A binder at this site on a Gardnerella endonuclease faces a mixed chemical problem. Aromatic and aliphatic side chains lie among acidic groups, on a surface built from helices, loops and a stretch of strand. Covering the oily parts is generally favorable, but any polar group buried along with them gives up water and needs a new partner.

Target sequence: MIAGLGHDIVNVSQFAEQMSVSNGWRALFSTRELRQCSIIAKCKHDNEAIHIAARWAGKESVIKAWCEALGAFEAKYPYTLDNTPWNQIEILSDSHGCPSIHLSSEVKEKLVESLKLQSYENVKWHISLSHDGDVKSDCALASVVVILEIL

Starting nanobody (VHH) sequence: QVQLQESGGGLVQAGGSLRLSCAASEHSFRIHYVGWFRQAPGKEREFVAAINTPFGTTYYADSVKGRFTISRDNAKRTQYLQMSSLKPEDTAVYYCAASKNSNIDLRPEAFDYWGQGTQVTVSS

In silico complex, binder last:
Amino acid sequence: MIAGLGHDIVNVSQFAEQMSVSNGWRALFSTRELRQCSIIAKCKHDNEAIHIAARWAGKESVIKAWCEALGAFEAKYPYTLDNTPWNQIEILSDSHGCPSIHLSSEVKEKLVESLKLQSYENVKWHISLSHDGDVKSDCALASVVVILEIL
Amino acid sequence: QVQLQESGGGLVQAGGSLRLSCAASEHSFRIHYVGWFRQAPGKEREFVAAINTPFGTTYYADSVKGRFTISRDNAKRTQYLQMSSLKPEDTAVYYCAASKNSNIDLRPEAFDYWGQGTQVTVSS
């Protein structure tokens, strides 16, 4: 059963501008996420801001899919306005270069509890990630779609 | 549906301080912006301050920069507006507002949820 769908579009130039204001945004990502983004940017000879923005869109899409499922069960989002553990919701490239979602045990536990599931083994994530445009362009976008499936 | 509840309004002398609170109910969706607007009699509702979640970036109207501070308590679903060096022109009904829009838009029309408002009166 598809329990939720999340989609998010990030304006990369606005995101890059937020990144330049301070370094507080780094806490929203895991160390390994940021390392992968840096490596991808070097390999592609582009700006890491595009890849970080795409991971942010992925995290948002995960939450939107989760919140859709919560709404269907009249359940409540388990975090407050601002304490979502973003760095524990990782968007990483797998061994084939495809995006994949990795949750900490704490986040997995909150997901299972909030949706009243038997086990996290019944949870399957689907993710598709695209970005286009130059970081210096007002048209540069990152777009991620996430499906939360419960087997 | 999120429900927003303001508190902390009242009467204060010019030069004084006041802290407004806004508590949000439990909800099934993520809020990207929480902020404060105000409306004086016969005037349009105007932006005061906002905070982005999760970046924590703060935004202030020019008329309040350096005097007002927006902050949040992640554990309590609560955000605060600390008002200092208050002036008679700060007299208004203050509204807590929240937006589900992930892109920045500080116009009142871009905010999806509103509190009932709390009166702040600054006397000379």

Nothing here is measured in a laboratory: both the structures and the effect of each edit are computed predictions. Residues are numbered sequentially along each chain, not by an antibody scheme. Each step edits the parent, meaning the best design so far.

## Step 1: Phe55Tyr

Does Phe55Tyr, in CDR2, make the nanobody a weaker or a stronger binder?

Result: A weaker one, by prediction. The binder's Phe55 rests against the target's Phe15, Gln18, Trp25, Leu28 and Trp56, a largely hydrophobic helical patch. Tyrosine adds a hydroxyl that may be costly to bury there, though the variant cannot be placed reliably enough to tell.

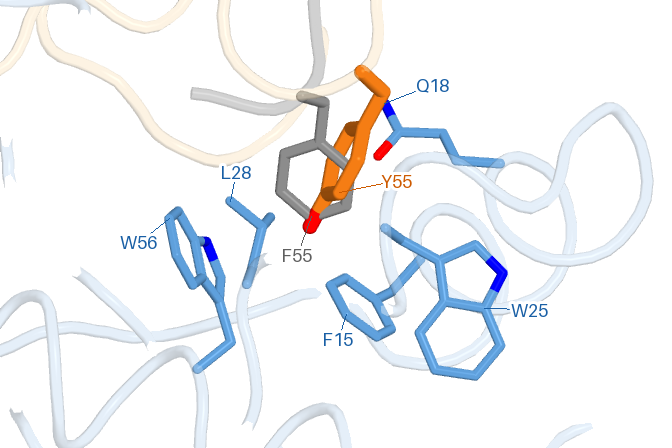
Phe55Tyr, with the old side chain in gray, the new one in orange and the target's Phe15, Gln18, Trp25, Leu28 and Trp56 in blue. Dashes in these pictures mark polar contacts in a single prediction; the text counts only contacts that most of the models share.

## Step 2: Arg30Asn

Is Arg30Asn, in CDR1, harmful or helpful to the complex?

Result: It is predicted to be harmful. The parent's Arg30 forms a salt bridge with the target's Glu60 and lies against Ile63 and Trp86. The variant's binding geometry is uncertain, but short, neutral asparagine probably supplies neither the reach nor the charge that this parent uses.

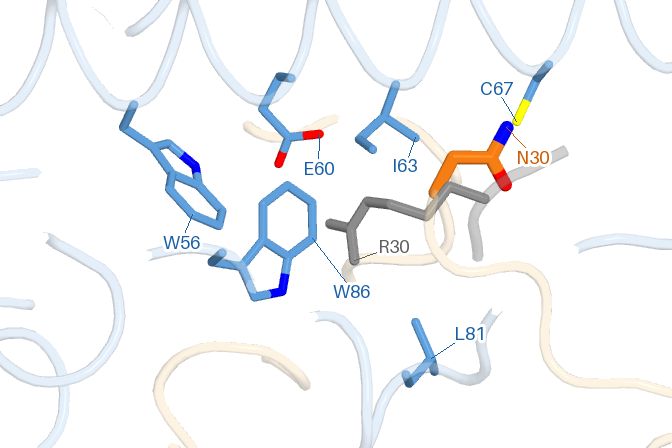
Arg30Asn, shown with target residues including Glu60, Ile63 and Trp86.

## Step 3: His27Asp

If the parent acquires His27Asp in CDR1, which way does binding move?

Result: Upward, in the prediction, and this variant becomes the parent. The binder's His27 only grazes the target's Leu81, whereas Asp27 settles against Thr80 in the same loop, despite the nearby negative charge of Asp82.

Other CDR1 contacts shift too. The binder's Phe29 gains the target's Cys67 and Tyr77, while its Arg30 gives up the Glu60 salt bridge and contact with Ile63 and Trp86. The benefit may come from this rearrangement, with new aromatic packing outweighing a lost ion pair.

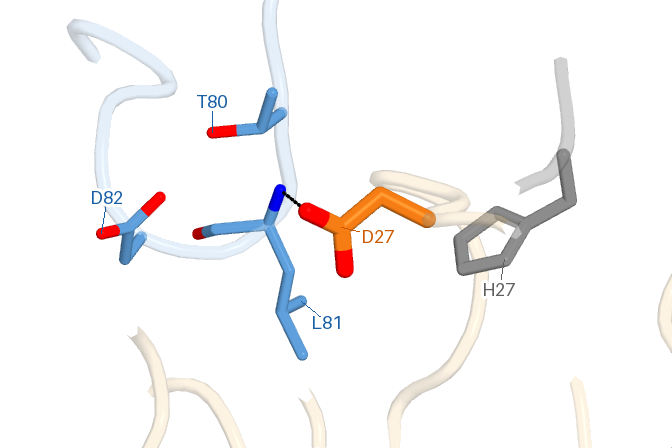
His27Asp beside the target's Thr80, Leu81 and Asp82, with the old binder laid onto the new pose.

## Step 4: Asn103Gln

What is the net effect of Asn103Gln in CDR3?

Result: A large loss in predicted binding. The parent's Asn103 hydrogen-bonds to the backbone of the target's strand at Ile9 and Asn11 and touches Val10. Glutamine keeps the amide but adds a methylene, and no dependable complex emerges. Hydrogen bonds are sensitive to distance and angle, so the extra length plausibly spoils the fit.

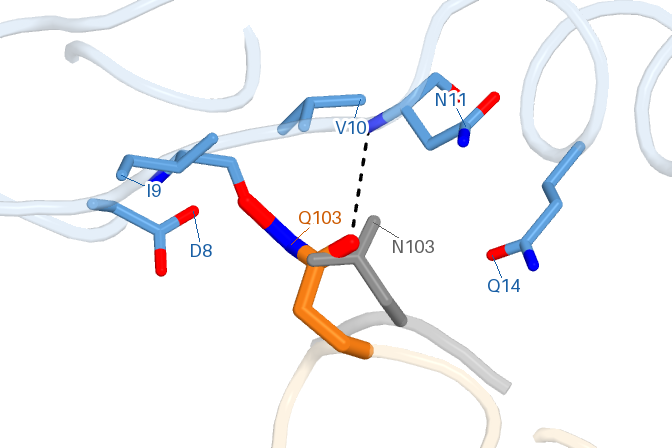
Asn103Gln alongside the target's Asp8, Ile9, Val10, Asn11 and Gln14.

## Step 5: Tyr33Gly

Does Tyr33Gly, in CDR1, weaken or strengthen binding?

Result: It is expected to weaken it. The binder's Tyr33 makes a hydrogen bond to the target's Gln18. Glycine removes the side chain and frees the backbone, so lost contact or a looser loop could be responsible; the modelled complex is too uncertain to separate them.

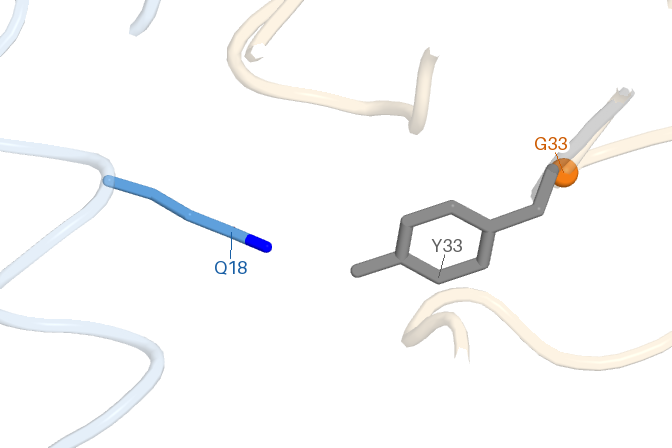
Tyr33Gly near the target's Gln18, with the variant laid onto the parent's pose.

## Step 6: Phe55Arg

Does Phe55Arg help or harm the complex?

Result: The prediction is severe harm. In this parent, Phe55 of CDR2 nestles among the target's Phe15, Trp25, Leu28 and Trp56. Arginine brings a charge that none of these can neutralize, a likely reason that the variant finds no convincing placement.

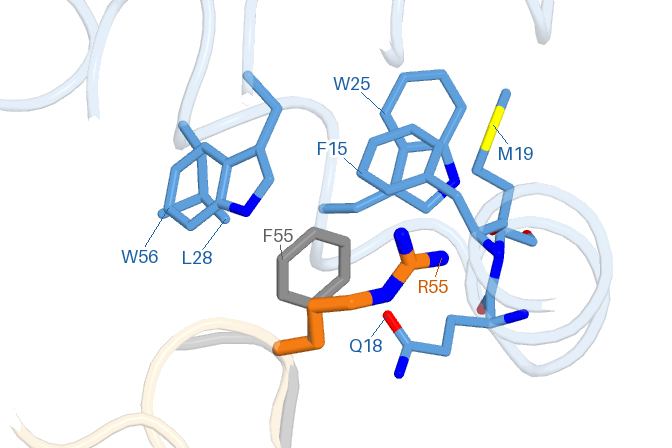
Phe55Arg laid onto the parent's pose, among target residues including Phe15, Trp25, Leu28 and Trp56.

## Step 7: Phe29Val

Suppose the parent takes on Phe29Val in CDR1. Where does binding go?

Result: Predicted binding goes down. The ring of the binder's Phe29 spans the target's helical Ile63 and Cys67 and the loop residue Tyr77. Valine is also hydrophobic but probably too short to reach all three, although its own contacts remain unresolved.

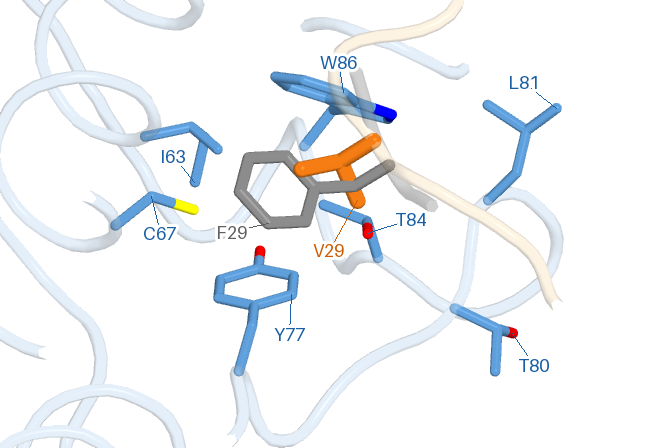
Phe29Val with target residues including Ile63, Cys67 and Tyr77.

## Step 8: Phe29Glu

On balance, what does Phe29Glu do to binding?

Result: It brings a large computed loss, with no trustworthy bound structure. The ring that meets the target's Ile63, Cys67 and Tyr77 gives way to a carboxylate. Glutamate may fare worse than valine because it adds the cost of drying out a charge to the loss of packing.

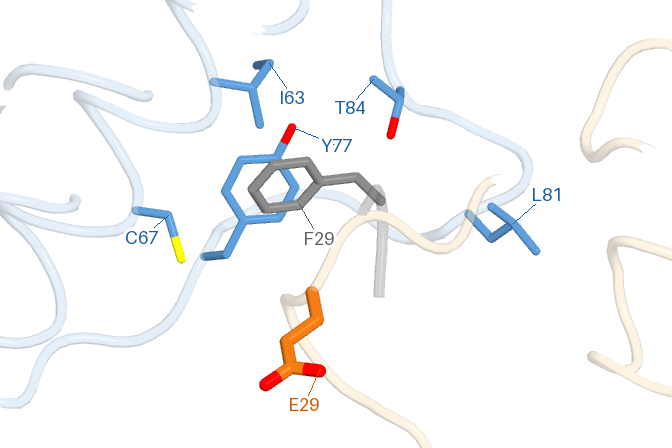
Phe29Glu laid onto the parent's pose, near target residues including Ile63, Cys67 and Tyr77.

## Step 9: Asp27Phe

Is the nanobody a weaker or a stronger binder with Asp27Phe?

Result: Weaker, as modelled. The binder's Phe27 leans on the target's Leu81, where Asp27 contacts Thr80. The binder's Arg30 recovers its Glu60 salt bridge and Trp86 contact, and its Pro54 meets the target's Leu28, but its Phe29 loses Cys67 and Tyr77.

This largely reverses the exchange in step 3. Across histidine, aspartate and phenylalanine, position 27 seems to matter through how well it lets Phe29 sit.

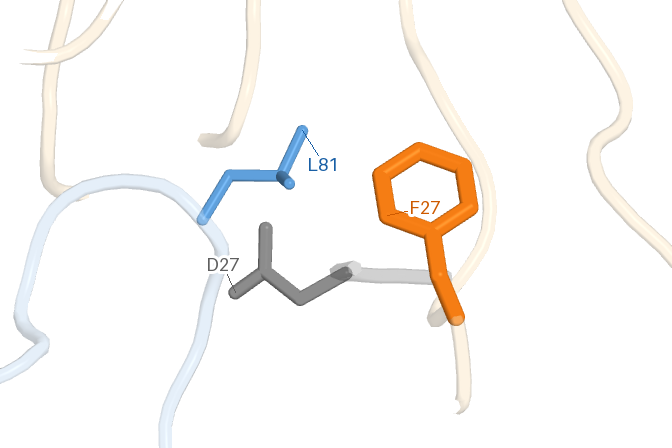
Asp27Phe beside the target's Leu81, with the old binder laid onto the new pose.

## Step 10: Phe55Trp

Is Phe55Trp helpful or harmful at this interface?

Result: Harmful, according to the prediction. Tryptophan preserves the aromatic character that the parent presents to the target's Phe15, Trp25, Leu28 and Trp56, yet the variant has no well-defined binding mode. Its larger ring system may fit the patch poorly.

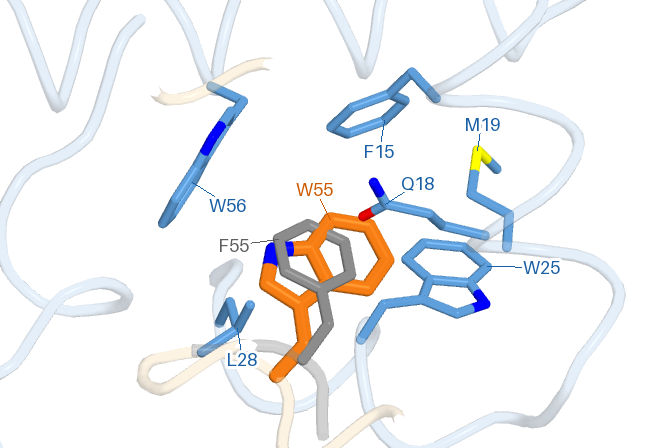
Phe55Trp amid the target's Phe15, Gln18, Met19, Trp25, Leu28 and Trp56.

## Step 11: Asn103His

In which direction would Asn103His move the parent's binding?

Result: Sharply downward, by prediction. Histidine can donate and accept hydrogen bonds, but its ring probably cannot copy the way the binder's Asn103 meets the target's backbone at Ile9 and Asn11. The variant's own contacts cannot be assigned with confidence.

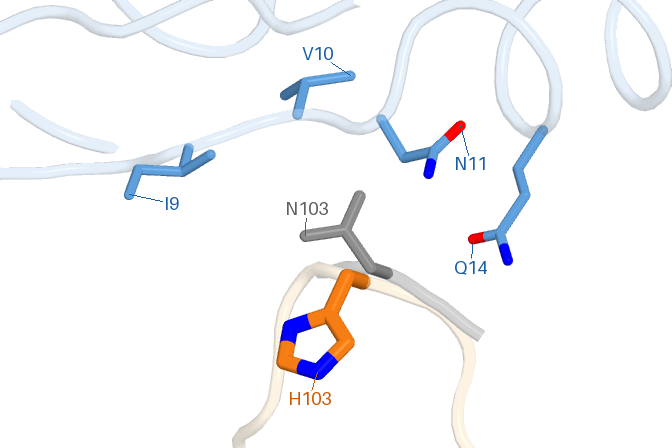
Asn103His next to the target's Ile9, Val10, Asn11 and Gln14.

## Step 12: Asn103Asp

What net change in binding follows from Asn103Asp?

Result: A large predicted loss, again without a reliable structure. Aspartate nearly matches asparagine in shape, so size alone cannot explain this position. It lacks the amide's hydrogen-bond donor and adds a negative charge, either of which could upset pairing with the target's backbone at Ile9 and Asn11.

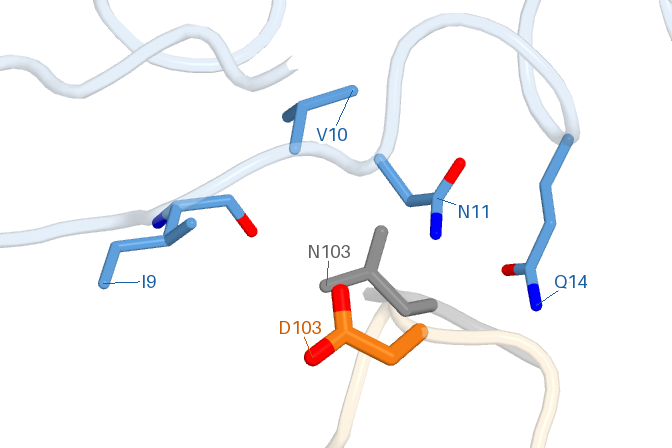
Asn103Asp laid onto the parent's pose, beside the target's Ile9, Val10, Asn11 and Gln14.

## Step 13: Phe55Ser

Does Phe55Ser give a stronger binder or a weaker one?

Result: A much weaker one is predicted, and its position on the target is unclear. Small, polar serine presumably leaves the target's Phe15, Trp25, Leu28 and Trp56 uncovered. Both aromatic replacements cost less than serine or arginine, which suggests that this patch favors a ring, with phenylalanine the closest fit.

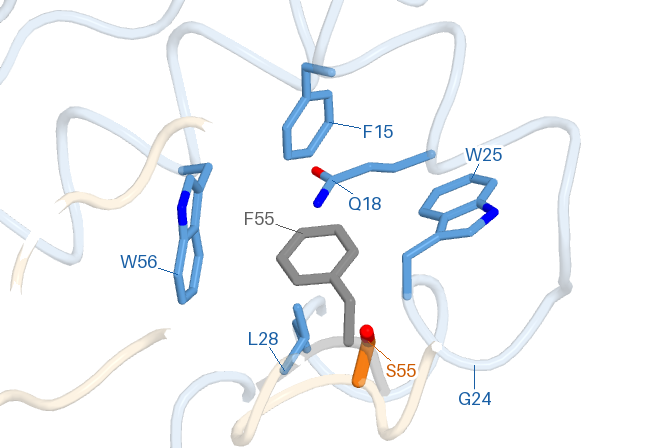
Phe55Ser with the target's Phe15, Gln18, Gly24, Trp25, Leu28 and Trp56.

## Step 14: His32Phe

Does the complex benefit or suffer from His32Phe in CDR1?

Result: It is expected to suffer badly. The parent's His32 lies against the target's Glu60 and hydrogen-bonds to it. Phenylalanine offers a ring with no donor, which could leave that carboxylate covered but unpartnered. No firm model of the variant is available to confirm this.

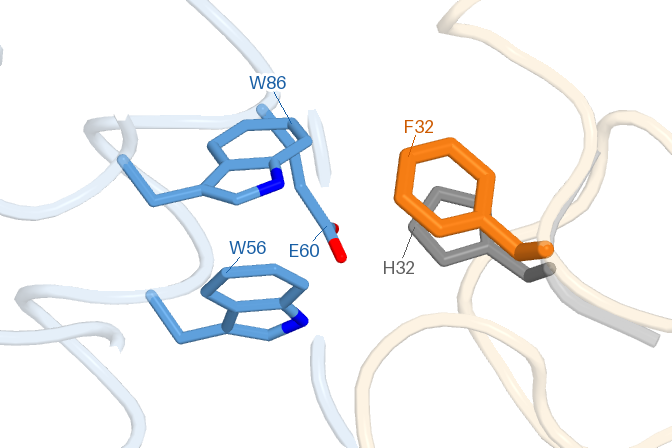
His32Phe near the target's Trp56, Glu60 and Trp86.

## Step 15: Ser102Asp

If Ser102Asp enters the parent's CDR3, which way does binding shift?

Result: Strongly upward, as computed, and the new parent carries His27Asp + Ser102Asp. The binder's Ser102 hydrogen-bonds to the target's Asp8; Asp102 instead hydrogen-bonds to Trp56 and presses against Glu60. Elsewhere, the binder's Ser28 gains contact with the target's Tyr77, and its Phe29 with Trp66 and Pro78, while its Tyr33 loses the bond to Gln18.

The tryptophan NH is a good partner for a carboxylate, and closer CDR1 packing may also help. Still, Asp102 sits near two target acids, Asp8 and Glu60, so the contacts do not fully explain so large a gain.

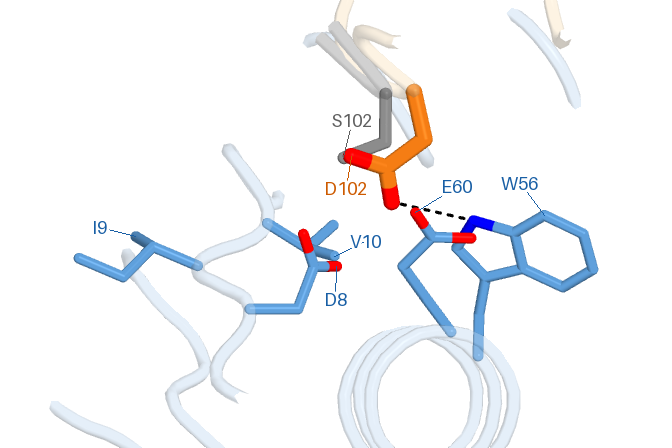
Ser102Asp among the target's Asp8, Ile9, Val10, Trp56 and Glu60.

## Step 16: His32Arg

What is the net effect on binding of His32Arg in CDR1?

Result: A predicted gain, and the edit is kept. The parent's His32 touches the target's Glu60 and Trp86; Arg32 keeps both contacts and replaces the hydrogen bond to Glu60 with a salt bridge. That appears to outweigh some losses: the binder's Ser28 gives up its contact with the target's Tyr77 and a backbone-to-backbone hydrogen bond with Leu81, and its Phe29 leaves Trp66. Together with step 14, this suggests that position 32 needs a polar partner for Glu60, preferably a positive one.

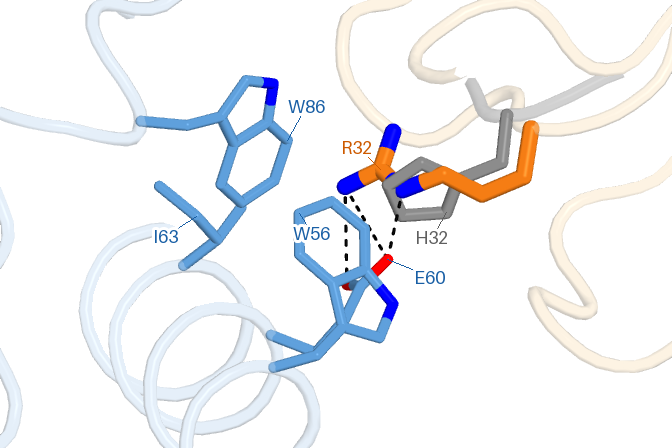
His32Arg with the target's Trp56, Glu60, Ile63 and Trp86.

## What this target wants

The best design overall is His27Asp + His32Arg + Ser102Asp. It has a confidently modelled interface and is predicted to bind far better than the starting nanobody.

Final sequence: QVQLQESGGGLVQAGGSLRLSCAASEDSFRIRYVGWFRQAPGKEREFVAAINTPFGTTYYADSVKGRFTISRDNAKRTQYLQMSSLKPEDTAVYYCAASKNDNIDLRPEAFDYWGQGTQVTVSS

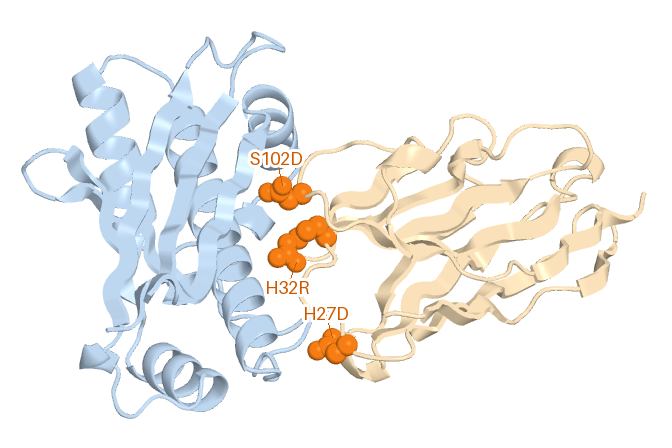
The whole final complex, with the target in pale blue, the binder in pale orange and the side chains from His27Asp + His32Arg + Ser102Asp as orange spheres.

The predictions favor two phenylalanine anchors on the binder. Phe55 covers the target's Phe15, Trp25, Leu28 and Trp56, while Phe29 covers its Ile63, Cys67 and Tyr77. Aspartate at binder position 27 appears to support the second anchor, and in the final model it touches the target's Thr80 and hydrogen-bonds to the Leu81 backbone.

They also favor closely matched polar groups on the binder: Asn103 for the target's backbone at Ile9 and Asn11, Asp102 for its Trp56, and Arg32 for its Glu60. A further salt bridge, from framework Arg72 to the target's Asp82, appears in both the starting and final models, but no edit tests it.

The predictions argue against resizing either anchor or, above all, making it charged or small and polar. They likewise disfavor replacing Asn103 even with a close relative, and putting a nonpolar ring at position 32. Shortening Arg30 or Tyr33 is unfavorable in the parents tested, although their contacts later change. Charge alone is a poor guide here: both favored aspartates lie near target acids, so an edit is best judged by its effect across the whole interface.